Q: How does an antibody grip a surface where lysines and glutamates are interleaved with nonpolar side chains, so that covering a greasy patch also means accommodating charges? The target is a PadR family transcriptional regulator from Hyphomicrobiales, and the binder is an antibody Fv.

Target: MSDTLKQTEQVVMLAILRKQPDAYGVSIYEELEKRLNKAVPMATIYATLETLEKKGFVKSKQGQATAERGGRAKMFFEITGKGQMALNASLSALDRLREGTKLAGAMA

Starting design: VH: QVQLVQSGAEVKKPGASVKVSCKASGYISTFFYMHWVRQAPGQGLEWMGRIYPLLDLTKYAPRLQDRVTMTRDTSTSTVYMELSSLRSEDTAVYYCARLRTFWPDYWGQGTTVTVSS VL: DVVMTQSPLSLPVTLGQPASISCKSSQSLQSMLGVNYLNWFQQRPGQSPRRLIYWASKRDSGVPDRFSGSGSGTDFTLKISRVEAEDVGVYYCMQDFYEPDTFGQGTRLEIK

Folding the sequences together gives this model.
């Protein structure tokens, strides 16, 4: 249970990887919307981030305030080594399950 | 099982550079940040920076960022820390360390770098 | 940089007695999601450092239960319930919420 990644956890972690070192709530949201062609609610993203941080898959880093954000500092997120292992295992398991199905090559 | 093995001690003149290696074994080294921490004789610990080998992402302490470079060779599971324009105050033991939540940390044995004229 | 201030810097303790080390940070180490990014390290004479505590209060595997951490935000404490001879060394707090990561000055624990 604790080591199995839900789909929302996988996509949020992938968005963090794509945005590092500048992964924060809004940039994660924008990356997911761009890549999934749909909006994932910010509340869902933050609930997922909380779960991931408490599992030790994601770590928070405090950013500096900037004039562009009215002086408010950003909270950045990064994948931990434990998180990278979990993500890789989850994606590899899906790849093995898809192998030999009509889905494996149909998306080209 | 996890081991971090560092290169040997170095004696350098002021103005030279030093490159310390840290070879990892017993785990998938590219998935974990490698930190570098140094300790001058009789002094406390100073964080120098970190590298995420998978994405080649580095962060350096601002005091050192103009002089420090961290690189990796993923084929040999080795990370490197190079410090240039050495000064006498850079005399220290240099450690590589893998730090992570829920799992024990691991430290290299330390590499003594002595900078003297 | 976030300044980590330890007290005391020197801590002579009688064997079997408790010890307590304070660490204060210049900024809150608590994330918006509730995690305190404060670590405690032990360095025995002539050895590499070893982490004892992460997330302010979580003991690493293999760390004796006489070590405990507490606190949140800016104020943190490491306690040793009964000091043993093997506990001699220097103890450092460290924060990894802000970059650069920063250590306290260290507290030297000695048996008197």
């Amino acid at each position: 249970m604790s080591d199995t990644l839900k789909q929302t956890e996988q996509v949020v972690m992938l968005a963090i990887l794509r945005k590092q070192p500048d992964a924060y709530g809004v940039s994660i949201y924008e990356e997911l919307e761009k890549r999934l062609n749909k909006a994932v609610p910010m509340a869902t993203i933050y609930a997922t981030l909380e779960t991931l941080e408490k599992k030790g898959f994601v770590k928070s880093k405090q950013g500096q305030a900037t004039a562009e954000r009215g002086g408010r500092a950003k909270m950045f997120f990064e994948i931990t080594g434990k998180g990278q292992m979990a993500l890789n295992a989850s994606l590899s398991a899906l790849d093995r399950l898809r192998e030999g199905t009509k889905l494996a090559g149909a998306m080209a | 099982q996890v081991q971090l093995v560092q290169s040997g001690a170095e004696v350098k003149k002021p103005g030279a550079s030093v490159k310390v290696s840290c070879k990892a074994s017993g785990y998938i080294s590219t998935f974990f940040y490698m930190h570098w921490v140094r300790q001058a004789p009789g002094q406390g610990l100073e964080w120098m920076g970190r590298i995420y080998p998978l994405l080649d992402l580095t962060k350096y302490a601002p005091r050192l960022q103009d002089r420090v470079t961290m690189t990796r060779d993923t084929s040999t599971s080795t990370v490197y820390m190079e410090l240039s324009s050495l000064r006498s105050e850079d005399t220290a033991v240099y450690y590589c360390a893998r730090l992570r939540t829920f799992w024990p940390d691991y430290w290299g044995q330390g590499t003594t770098v002595t900078v003297s004229s | 940089d976030v300044v980590m201030t330890q007290s005391p810097l020197s801590l002579p303790v009688t064997l079997g007695q408790p010890a307590s080390i304070s660490c204060k940070s210049s900024q809150s180490l608590q994330s918006m999601l509730g995690v305190n990014y404060l670590n405690w390290f032990q360095q025995r004479p002539g050895q590499s450092p070893r982490r004892l505590i992460y997330w302010a209060s979580k003991r690493d595997s293999g760390v004796p239960d006489r070590f405990s951490g507490s606190g949140s935000g800016t104020d943190f404490t490491l306690k040793i319930s009964r000091v043993e001879a093997e506990d001699v060394g220097v103890y450092y707090c460290m924060q990894d919420f802000y970059e650069p990561d920063t250590f306290g000055q260290g507290t030297r624990l000695e048996i008197k």

A: It has to match shape and charge across both helices and strands. The structures, and every verdict on whether an edit helps, hurts or leaves binding alone, are computed rather than measured. Numbering is sequential along each chain, with no antibody scheme. Each mutant is compared with the parent, the best design so far.

Q: What does light-chain L33F do in CDR-L1?

A: It is predicted to strengthen binding greatly, and this mutant becomes the parent. Leucine rests against L49, E50 and E53 on a target helix. Phenylalanine keeps those contacts, reaches the target's Y46 and F77, and adds a backbone hydrogen bond to its K54. Heavy-chain W103 also gains contact with target M85. The larger ring probably fills a partly aromatic recess that leucine only half occupies.

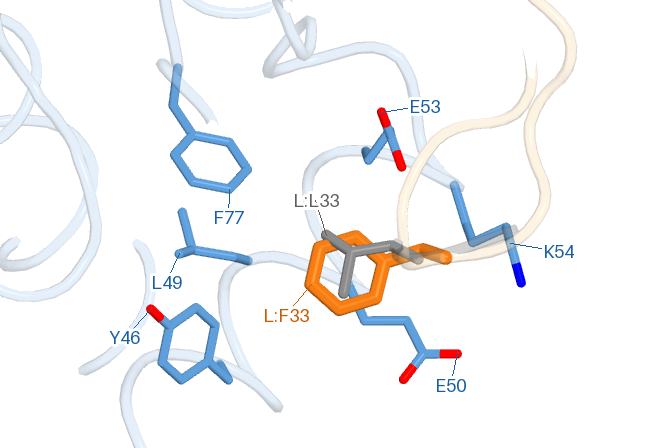
Light-chain L33F, with the old side chain gray, the new one orange, and target Y46, L49, E50, E53, K54 and F77 blue. In every panel, a dashed line is a polar contact in that particular model; the description keeps to bonds found in a majority of the models.

Q: And heavy-chain S29F, in CDR-H1?

A: The score is about level, so the parent stays. Neither serine nor phenylalanine holds a lasting contact with the target. Heavy-chain L57 picks up target P21, with no evident benefit.

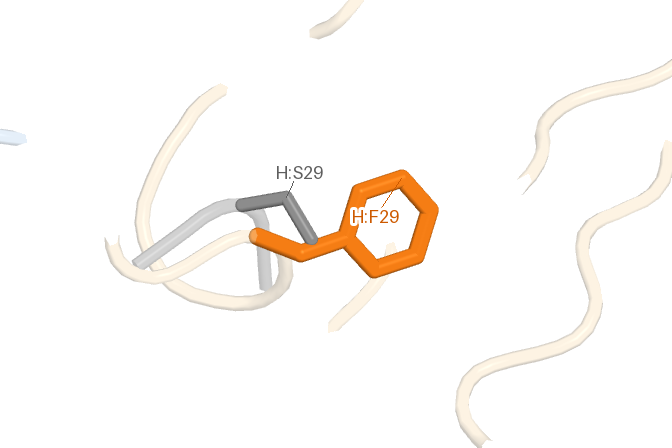
Heavy-chain S29F, with no target residue near enough to draw.

Q: What about light-chain W55P, in CDR-L2?

A: Predicted binding hardly changes, and the edit is not kept. Tryptophan lies against target K54, while proline has no stable partner, and heavy-chain F102 also loses target K82. These contacts appear to contribute little.

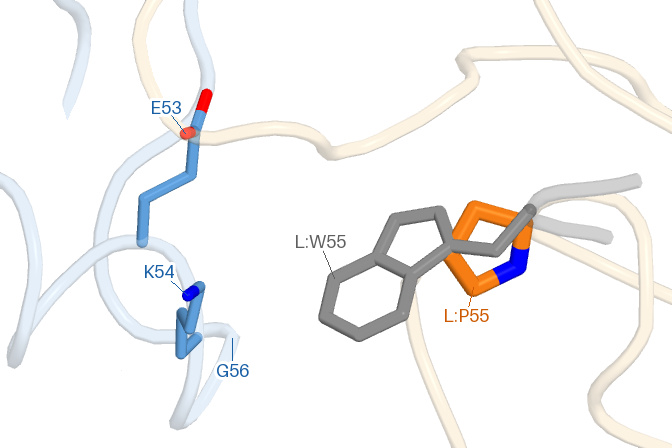
Light-chain W55P beside target E53, K54 and G56.

Q: How does heavy-chain L57I fare in CDR-H2?

A: The modelled interaction is about as strong as before, and leucine stays. Both isomers lean on Q20 in a target loop, a contact that seems indifferent to where the side chain branches.

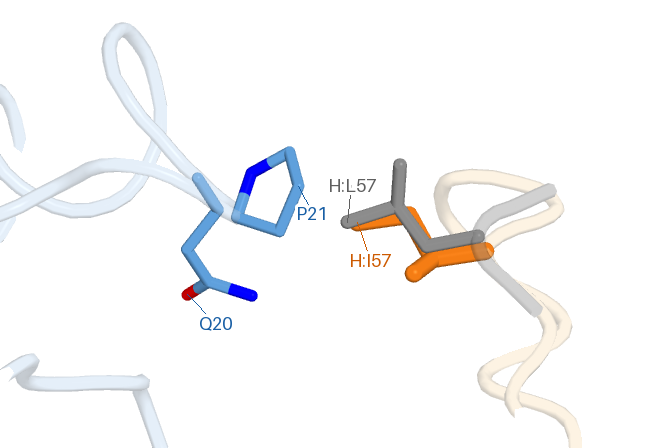
Heavy-chain L57I near target Q20 and P21.

Q: What happens with light-chain F97R, in CDR-L3?

A: This mutant is inferior by the score and is set aside. Phenylalanine covers the target strand residues S60, K61, Q62 and M75, and its backbone hydrogen-bonds to that of Q62. Arginine retains the backbone bond and the M75 contact and hydrogen-bonds to S60, but gives up the other packing. Light-chain M32 loses target M75 too. The new polar bond apparently cannot replace the ring's coverage, and a positive charge may be unwelcome near target K61.

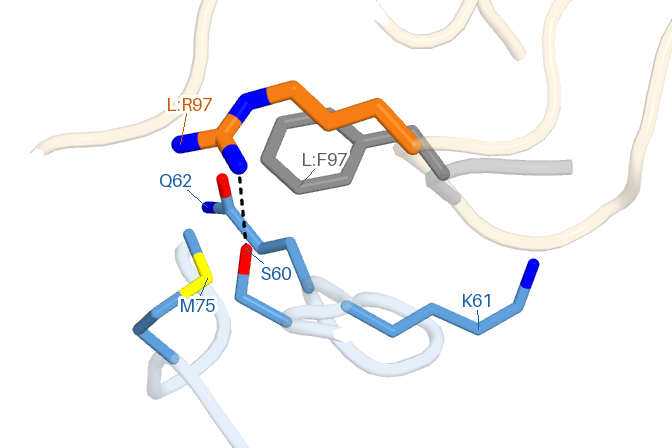
Light-chain F97R with target S60, K61, Q62 and M75.

Q: What does light-chain F33I do?

A: The modelled interaction gets much weaker, so phenylalanine stays. Isoleucine touches target E50, E53 and K54 but misses Y46, L49 and F77, the hydrophobic part of the recess. Elsewhere, light-chain M32 and W55 lose their contacts with target M75 and K54, and light-chain E99 loses its salt bridge to target K61. Hydrophobicity alone seems insufficient without the right reach and shape.

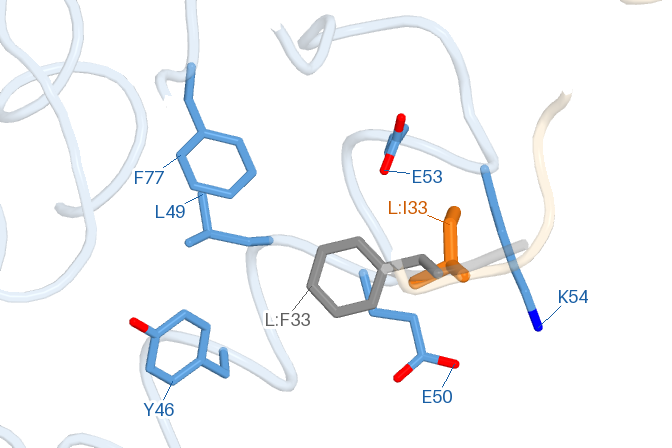
Light-chain F33I among target Y46, L49, E50, E53, K54 and F77.

Q: And heavy-chain F31K, in CDR-H1?

A: It is predicted to destabilize the complex severely and is dropped. The ring lies across Q84, M85 and N88 on a target helix, whereas lysine finds no steady hold. The binder shifts, and heavy-chain Y33 and L57 lose their packing against target E78 and Q20, respectively. That suggests the ring helps position the heavy chain.

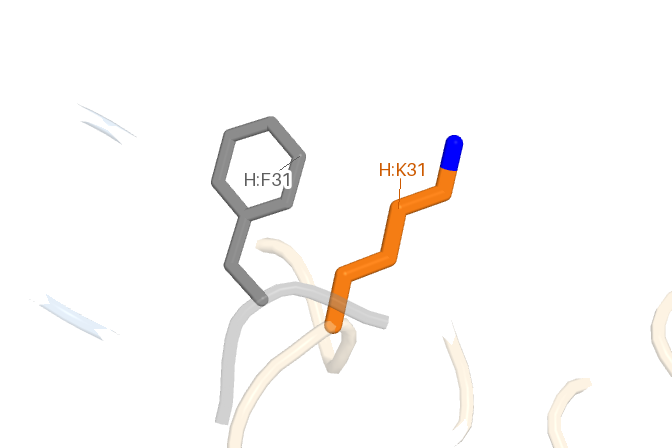
Heavy-chain F31K, with the old binder overlaid on the new pose and no target residue near enough to draw.

Q: What about light-chain Y98N, in CDR-L3?

A: By the score it is roughly a tie, leaving the parent unchanged. Tyrosine rests on target Q62, which asparagine only grazes. That packing therefore looks dispensable.

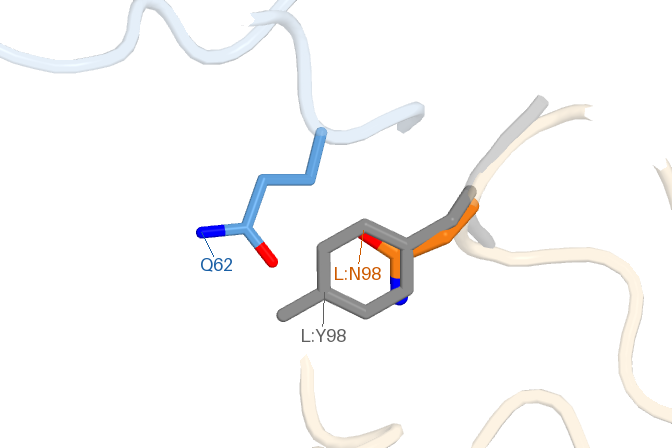
Light-chain Y98N next to target Q62.

Q: How does light-chain F97N compare?

A: It is predicted to weaken binding and is not carried forward. The backbone hydrogen bond with target Q62 survives, but packing against target S60, K61, Q62 and M75 disappears. Asparagine is probably too small and polar to cover this surface. Since it is neutral, positive charge cannot be the only way to lose ground here.

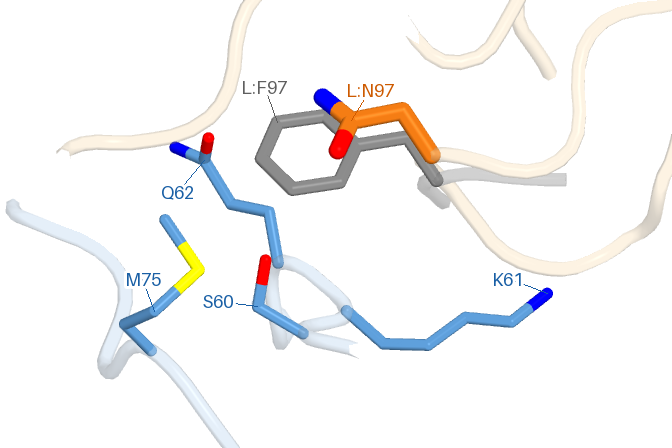
Light-chain F97N with target S60, K61, Q62 and M75.

Q: What comes of light-chain F33R?

A: The mutant is far inferior by the score and is discarded. It yields no reliable bound arrangement, so its contacts cannot be described. Plausibly, a charged group is costly to bury where the ring meets target Y46, L49 and F77, even with glutamates nearby.

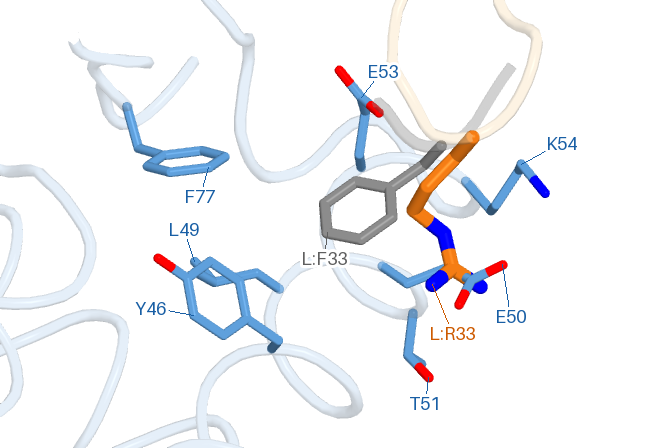
Light-chain F33R, overlaid on the parent's pose, among target Y46, L49, E50, E53, K54 and F77.

Q: And light-chain F97L?

A: Predicted binding is essentially preserved, and the parent keeps phenylalanine. Leucine still packs against target S60 and K61 and holds the backbone bond with Q62. Packing on target Q62 and M75 goes, as does the backbone bond from light-chain D96 to target K59. Set beside arginine and asparagine, this suggests that nonpolar coverage of target S60 and K61 matters more than aromaticity.

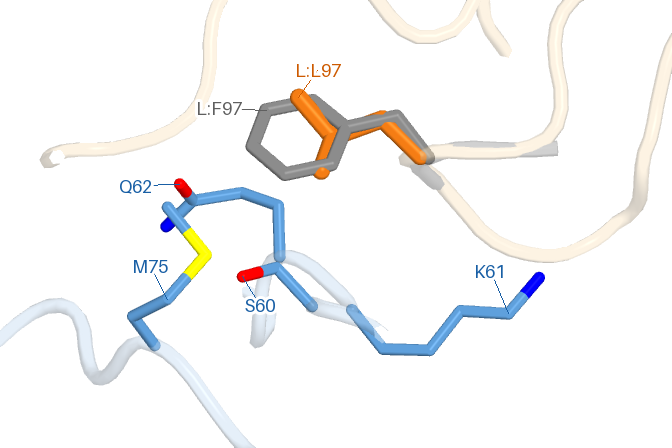
Light-chain F97L with target S60, K61, Q62 and M75.

Q: What does light-chain D101W do in CDR-L3?

A: It is predicted to weaken binding sharply, so aspartate remains. In the parent, that carboxylate forms a salt bridge with target K61. The mutant cannot be placed on the target with confidence. Lost charge pairing, added bulk or both could be responsible.

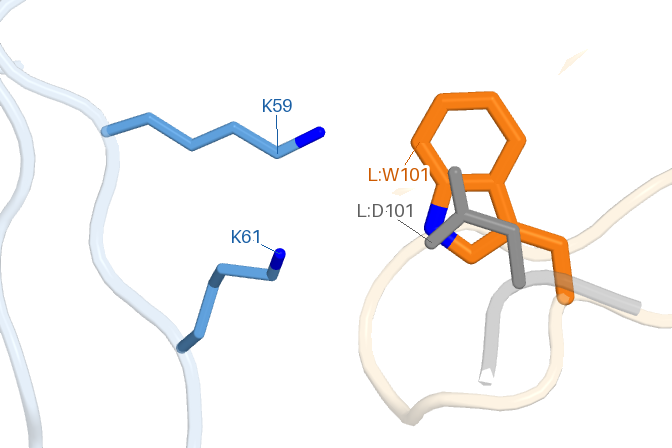
Light-chain D101W near target K59 and K61.

Q: What about heavy-chain F102W, in CDR-H3?

A: The modelled interaction holds about steady, and the edit is not adopted. Phenylalanine contacts target K55, G56 and K82. Tryptophan keeps K82 and trades the other packing for a hydrogen bond to the K55 backbone, apparently an even exchange.

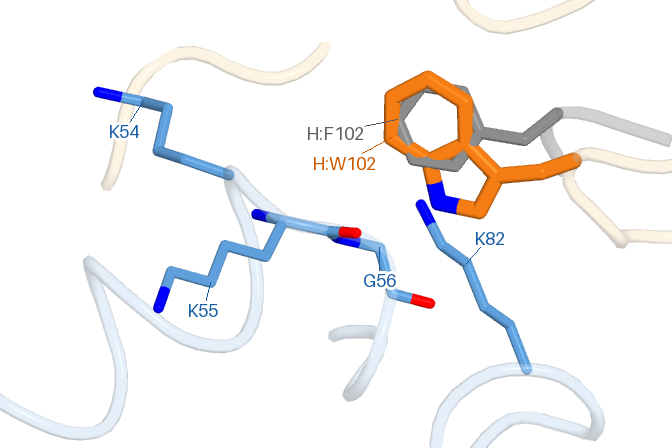
Heavy-chain F102W beside target K54, K55, G56 and K82.

Q: How does heavy-chain R100D fare in the same loop?

A: This mutant is superior by the score and becomes the parent. Arginine has no persistent target contact, while aspartate sits against target G81 and hydrogen-bonds to the backbone of G81 and K82. These residues begin a helix, where exposed backbone NH groups typically welcome a carboxylate. Removing a positive charge near target K82 may also help. Heavy-chain I28 and L57 gain contacts with target M85 and P21, although light-chain D96 stops packing against target K59.

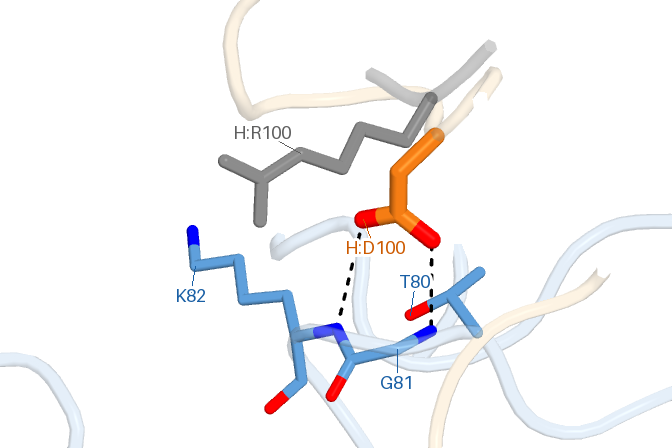
Heavy-chain R100D with target T80, G81 and K82.

Q: And light-chain D96W, in CDR-L3?

A: It is predicted to destabilize the complex greatly, and the parent stands. Aspartate makes a salt bridge with target K59 and backbone hydrogen bonds to target K59 and K61. With tryptophan, no dependable pose emerges. The likely explanation is that a bulky neutral ring disrupts a close, charge-matched fit, though size and charge cannot be separated here.

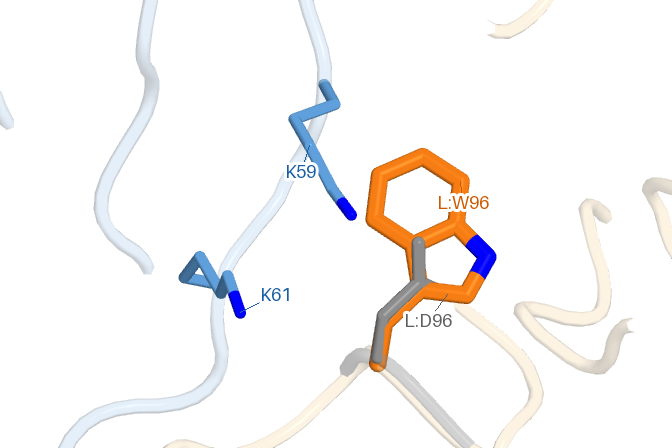
Light-chain D96W, overlaid on the parent's pose, near target K59 and K61.

Q: Which design is best overall?

A: The one carrying light-chain L33F and heavy-chain R100D, which is far superior to the start by the score and has a confidently predicted interface.

Its sequence is: VH: QVQLVQSGAEVKKPGASVKVSCKASGYISTFFYMHWVRQAPGQGLEWMGRIYPLLDLTKYAPRLQDRVTMTRDTSTSTVYMELSSLRSEDTAVYYCARLDTFWPDYWGQGTTVTVSS VL: DVVMTQSPLSLPVTLGQPASISCKSSQSLQSMFGVNYLNWFQQRPGQSPRRLIYWASKRDSGVPDRFSGSGSGTDFTLKISRVEAEDVGVYYCMQDFYEPDTFGQGTRLEIK

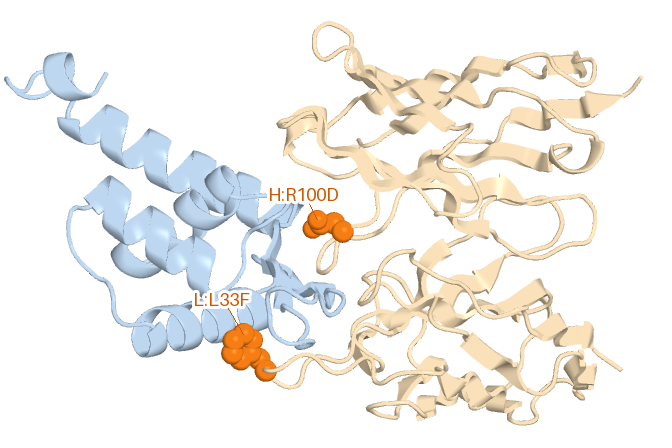
The whole final complex, with the target pale blue, the binder pale orange, and light-chain F33 and heavy-chain D100 as orange spheres.

Q: What does this target want from a binder?

A: The predictions favor phenylalanine at light-chain 33, reaching target Y46, L49 and F77, and at heavy-chain 31, lying across target Q84, M85 and N88. At light-chain 97 they favor a sizeable nonpolar side chain over target S60 and K61, with phenylalanine or leucine serving. They also favor aspartates at light-chain 96 and 101, paired with target K59 and K61, and at heavy-chain 100, facing the backbone of target G81 and K82.

Heavy-chain 29, 57 and 102 and light-chain 55 and 98 each tolerate the one substitution tried. The changes to avoid, by these predictions, are charged or polar residues at the three nonpolar anchors, a smaller aliphatic residue at light-chain 33, and bulky neutral rings in place of the aspartates that meet the target's lysines.